# Tuning a minibinder against a Saccharothrix carrier domain

The target is a carrier domain-containing protein from Saccharothrix.

Target sequence: MQPNRVPWPAEFEEVLGAHLVERPAPGALAPDLDLEGAGVDSVTVIGLMVDLEDRFSFTFPDELLTTNTFATPGNLWKAIDSQLP

Starting minibinder: SSKRERREILLFFIQGTLILIVILLAEEDPFSEKLEEELEEVRESTTLEEYKEIAEELYEIYEERGVDLSNHEEARRLFKKLYRLIDIAEKQ

The two are predicted to dock like this:
Amino acid sequence: MQPNRVPWPAEFEEVLGAHLVERPAPGALAPDLDLEGAGVDSVTVIGLMVDLEDRFSFTFPDELLTTNTFATPGNLWKAIDSQLP
Amino acid sequence: SSKRERREILLFFIQGTLILIVILLAEEDPFSEKLEEELEEVRESTTLEEYKEIAEELYEIYEERGVDLSNHEEARRLFKKLYRLIDIAEKQ
Repeated sequence: MQPNRVPWPAEFEEVLGAHLVERPAPGALAPDLDLEGAGVDSVTVIGLMVDLEDRFSFTFPDELLTTNTFATPGNLWKAIDSQLP
Repeated sequence: SSKRERREILLFFIQGTLILIVILLAEEDPFSEKLEEELEEVRESTTLEEYKEIAEELYEIYEERGVDLSNHEEARRLFKKLYRLIDIAEKQ
């Protein structure tokens, strides 16, 4: 069995982890981590958004530009995944 | 209300986008007094109208430099995102 049980691909952890104050070890990024508490401020969230849009080749639709979307890695990945083919 | 929450998060995104734009414009002129003033104004501002005024001033600086900016394409993308966010926020 895979030891990694996260719902997202490694590329997501790569991009998100680069924007956190303390980068989690591979596979240690918790789906319920409070991103604001992990250092995602107004500047960081825009940089993160741009990097995710580039990496996964999509644009966040207006409806997903919400507090809840950017609250945790789980919510963020769910939003991205909903936009992928 | 969810409308107030929506507006607040959009202003948060607008602020972050404005700060990134100032950073990009300053890459070729890091001691610009004008850009330092714009950054301070963004950090002190709390309303959409204040952010819109700053956006107009930054856009003028960007237009004057045009394609001579080494980061012109990145700046163009951020302005596009900024005005999209402003438009969404105005509809709230």

All structures here are computed, so read every effect on binding as a prediction rather than a measurement.

## 1. I9F

I9F, in the binder's first helix, underperforms the starting sequence by a wide margin in silico. Isoleucine packs against target T66 and T67, and phenylalanine additionally reaches L65 and F70. However, binder R6 loses its hydrogen bond to the target's L65 backbone, suggesting that the ring disturbs the local fit.

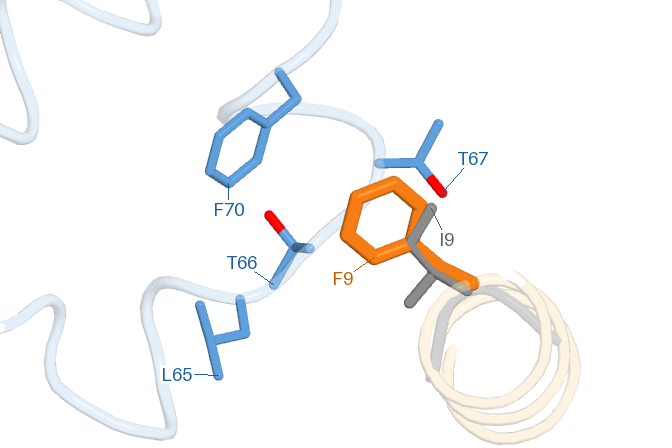
I9F beside target L65, T66, T67 and F70, with the old side chain gray, the new one orange and target residues blue. Each close-up shows one of several predicted models, with close polar atoms joined by dashes; a bond that most other predictions lack is treated as absent in the text.

## 2. T17A

This first-helix candidate, T17A, underperforms in silico. Threonine only grazes target I46, whereas alanine packs against it, but binder F12 loses contact with target V45. The smaller side chain may let the helix settle differently.

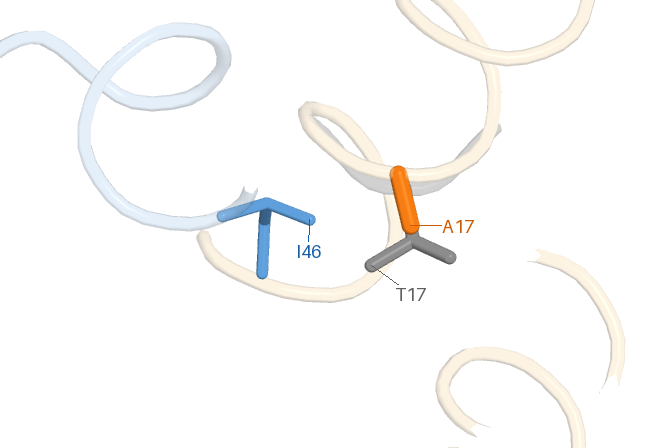
T17A beside target I46.

## 3. K81R

K81R, in the fourth helix, heavily underperforms the parent sequence in silico. Lysine lies against target M49 and V50 while forming a salt bridge with E53. Arginine keeps only the salt bridge, so the packing of lysine's hydrocarbon stem probably matters alongside its charge.

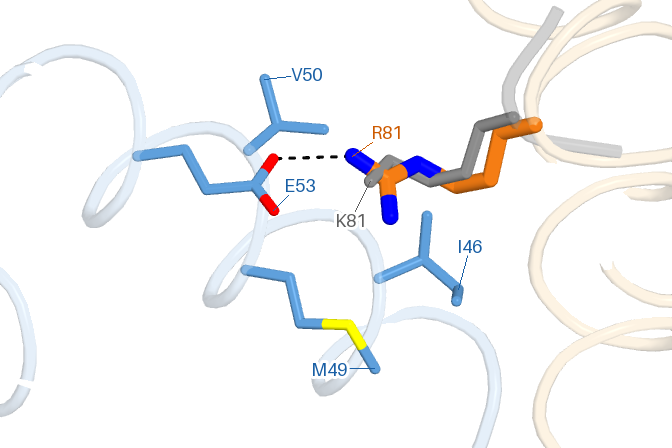
K81R with target I46, M49, V50 and E53.

## 4. L78I

In silico, the fourth-helix substitution L78I underperforms. Leucine merely brushes target I46 and V50, and isoleucine packs properly on V50. Across the interface, though, binder I9 loses target T67, and binder F12 loses D41 and V45. Branching closer to the backbone may alter how the binder's helices sit together.

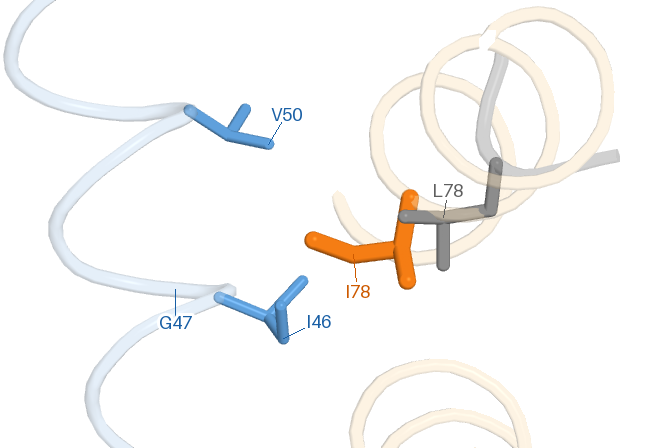
L78I near target I46, G47 and V50.

## 5. R84W

R84W, also in the fourth helix, underperforms badly in silico. Arginine donates a hydrogen bond to the target's F60 backbone and forms a salt bridge with D62. Tryptophan trades both for packing on P61, D62 and L65. Binder R77 gains a salt bridge to target D54, but binder I9 and F12 lose packing. Bulk seems a poor replacement for these polar interactions.

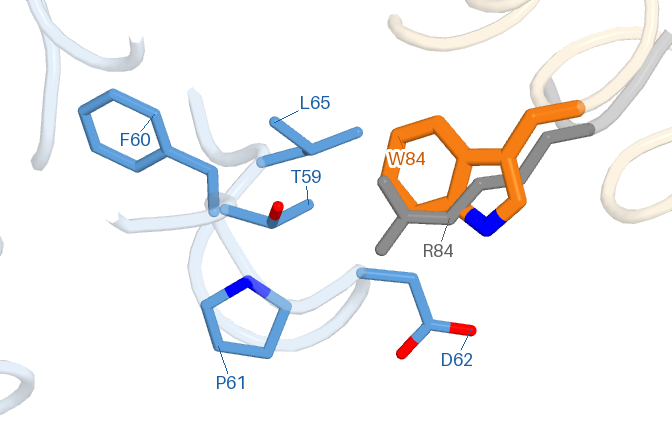
R84W against target T59 through D62 and L65.

## 6. R84K

With R84K, the candidate underperforms by a large margin in silico. Lysine preserves the salt bridge to target D62 but not the hydrogen bond to the F60 backbone. Charge alone appears insufficient: arginine's longer, forked end can serve both partners at once.

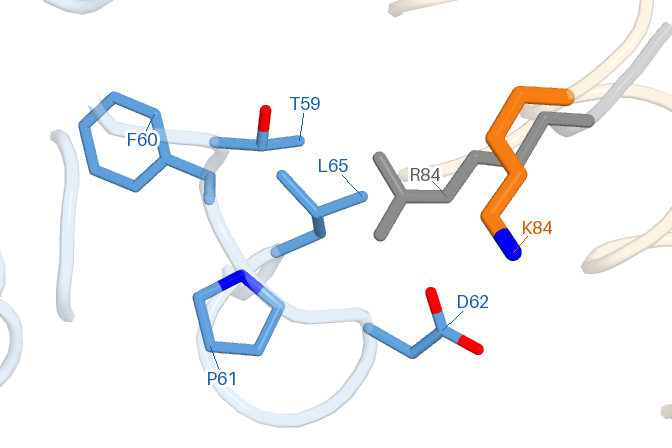
R84K with target T59 through D62 and L65.

## 7. L78V

L78V greatly underperforms the parent sequence in silico. Leucine's light touch on target I46 and V50 gives way to no stable contact, while binder I9 loses target T66 and binder F12 loses D41. Like isoleucine, valine is beta-branched and less suited to a helix, so leucine may be supporting the binder's shape.

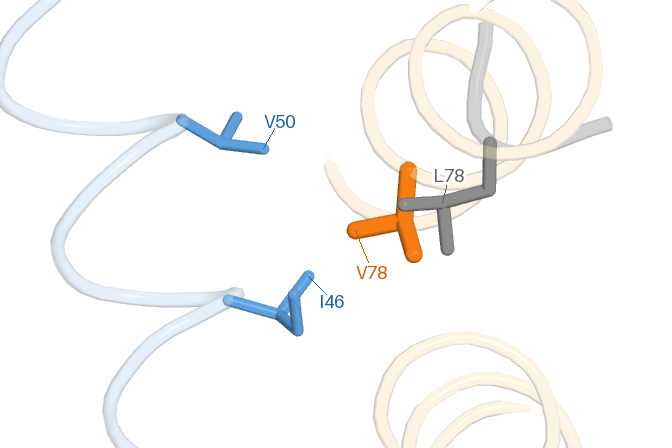
L78V near target I46 and V50.

## 8. F12W

Enlarging a first-helix aromatic with F12W gives a candidate that underperforms in silico. Both rings pack on target D41, S42 and V45, so the contacts leave the drop unexplained.

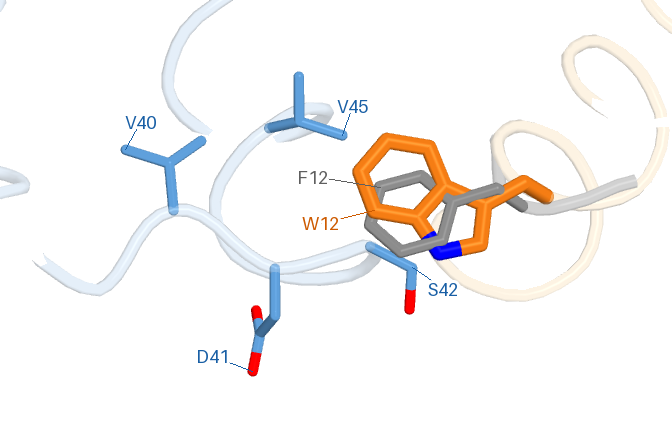
F12W against target V40, D41, S42 and V45.

## 9. L20M

L20M, further along the first helix, underperforms in silico. Leucine covers target V43 and I46, while methionine shifts to I46 and G47. Binder R77 picks up target D54, but binder I9 lets go of T66. Leucine probably fits the paired hydrophobic side chains better than flexible methionine does.

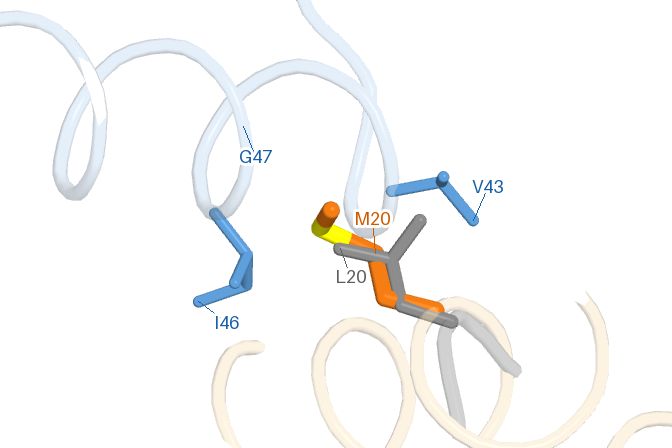
L20M beside target V43, I46 and G47.

## 10. R84L

The R84L candidate underperforms severely in silico. Leucine can form neither the hydrogen bond to target F60 nor the salt bridge to D62, and only skims T59. Binder R6 gains packing on D62, while binder I9 and F12 lose some of theirs. Every replacement tried at position 84 forfeits the backbone hydrogen bond, pointing to it as a likely anchor.

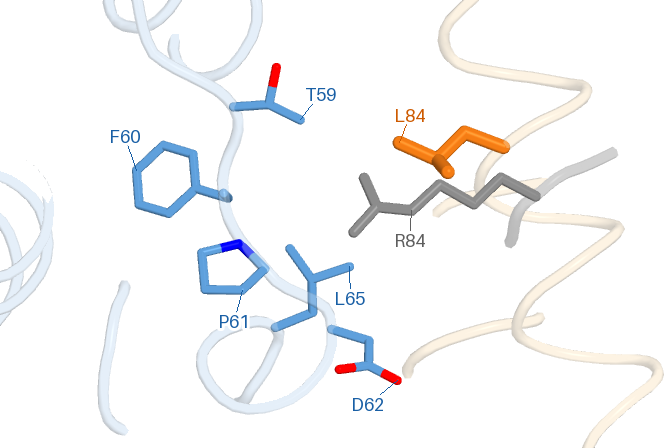
R84L with target T59 through D62 and L65.

## 11. G16F

G16F, in the first helix, sharply underperforms in silico. Glycine sits just within reach of target S42, V43 and I46. With phenylalanine, the binder cannot be placed reliably on the target, so its contacts are unknown. Most likely the helices approach too closely here to admit a ring.

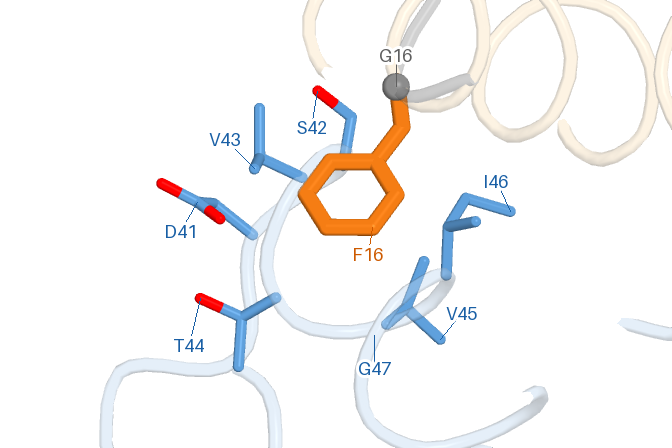
G16F laid onto the parent's pose, with target D41 through G47.

## 12. I9H

In silico, I9H underperforms the parent sequence by a long way. Histidine keeps isoleucine's packing on target T66 and T67, but binder R6 again loses its hydrogen bond to the L65 backbone. Both rings tried here have that effect, suggesting that an aliphatic shape fits better.

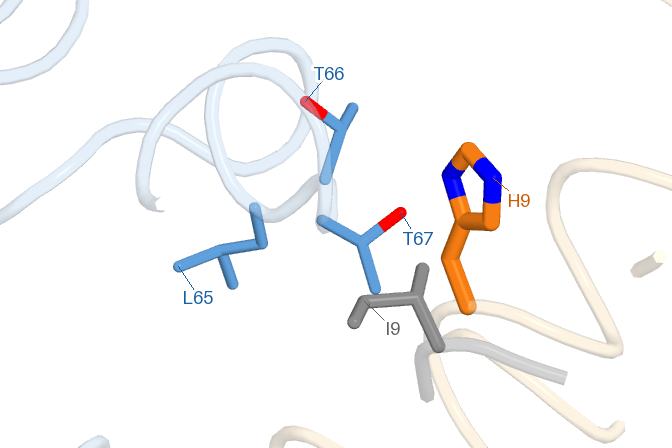
I9H beside target L65, T66 and T67.

## 13. I88L

I88L, late in the fourth helix, outperforms in silico and becomes the parent sequence. Leucine packs on target D62 just as isoleucine does. Elsewhere, binder R77 gains a salt bridge to target D54, and binder I9 loses T66. Those same shifts accompany L20M, so they hardly explain the gain. Leucine's greater helix preference may contribute.

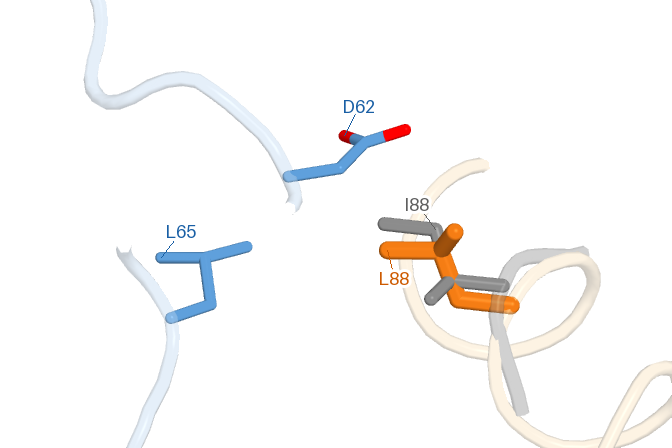
I88L near target D62 and L65.

## 14. T17A

Made on the parent carrying I88L, T17A underperforms heavily in silico. Threonine and alanine both pack on target I46 here, but binder Q15 loses its hydrogen bond to target S42, and binder R84 loses its bond to the F60 backbone. As before, the losses fall elsewhere, suggesting that threonine helps position the binder.

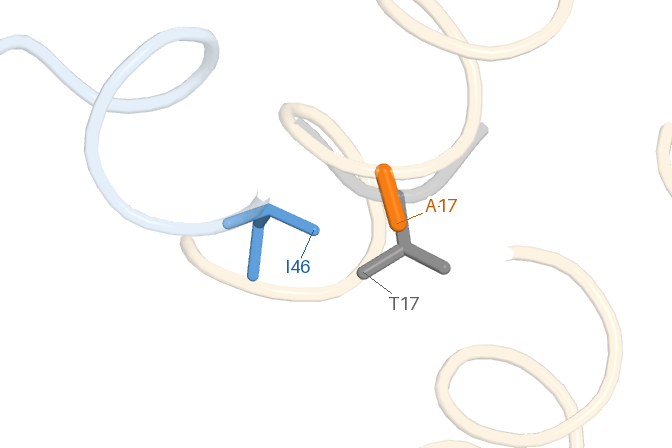
T17A in the I88L background, beside target I46.

## 15. F12A

F12A leaves the candidate greatly underperforming in silico. Phenylalanine's packing on target D41, S42 and V45 shrinks to a faint touch on S42, and binder Q15 loses its hydrogen bond to that serine. Together with F12W, this suggests that phenylalanine is about the size this patch accommodates best.

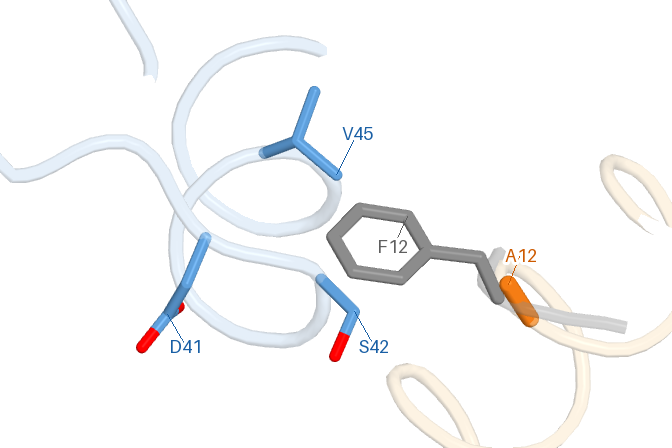
F12A against target D41, S42 and V45.

## 16. L85F

The fourth-helix substitution L85F outperforms the parent sequence in silico and is kept. Leucine scarcely reaches target L65, whereas phenylalanine packs on I46, M49 and L65, apparently filling unused hydrophobic space. Binder K81 gives up target M49, but binder I9 regains T66 and binder R77 adds a salt bridge to E53.

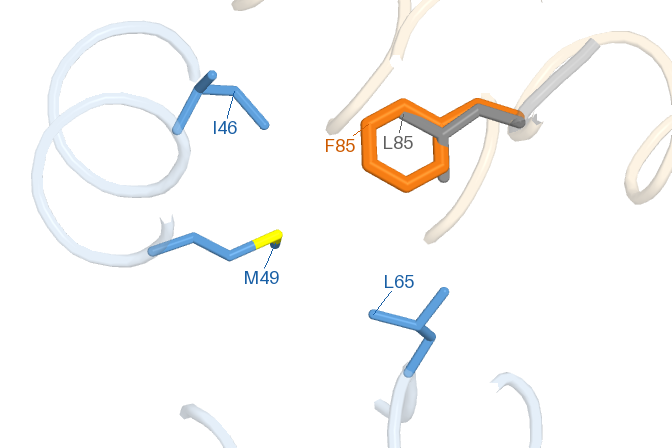
L85F against target I46, M49 and L65.

## What this target wants from a binder

The best design carries I88L and L85F. It far outperforms the starting sequence in silico, and its interface is predicted with confidence.

Final sequence: SSKRERREILLFFIQGTLILIVILLAEEDPFSEKLEEELEEVRESTTLEEYKEIAEELYEIYEERGVDLSNHEEARRLFKKLYRFIDLAEKQ

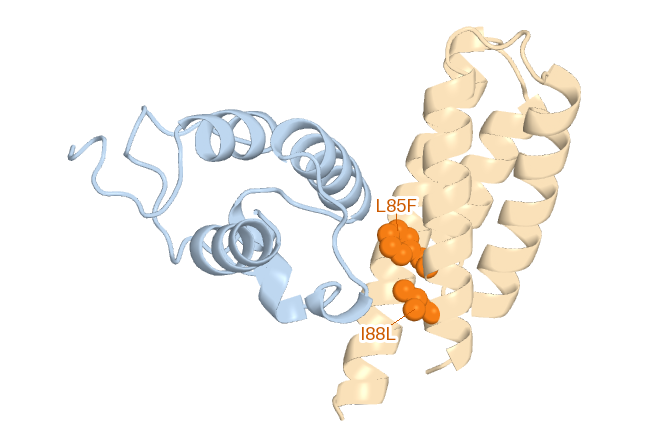
The final complex, with the target pale blue, the binder pale orange and the substituted side chains as orange spheres.

The predictions favor a hydrophobic center, with binder F13 and F85 both covering target I46, M49 and L65, and F13 also reaching V45 and F70. Around them, they favor aliphatic I9 at target T66 and T67, phenylalanine at binder position 12 over D41, S42 and V45, and leucines at binder positions 20 (on V43 and I46) and 88 (on D62).

At the polar rim, the models prefer binder R84, which engages target D62 and the F60 backbone, and binder K81, which combines packing on V50 with a salt bridge to E53. Binder R77 pairs with target E53 and D54, while binder E5 and Q15 hydrogen-bond to T67 and S42, respectively. These positions, like F13, are not varied here.

The predictions argue against rings at binder positions 9 and 16, alanine at 12 or 17, tryptophan at 12, methionine at 20, beta-branching at 78, and swapping lysine and arginine at 81 or 84. Extra contacts alone are no guarantee: they seem to pay off where a side chain fills spare room while leaving the surrounding hydrogen bonds intact.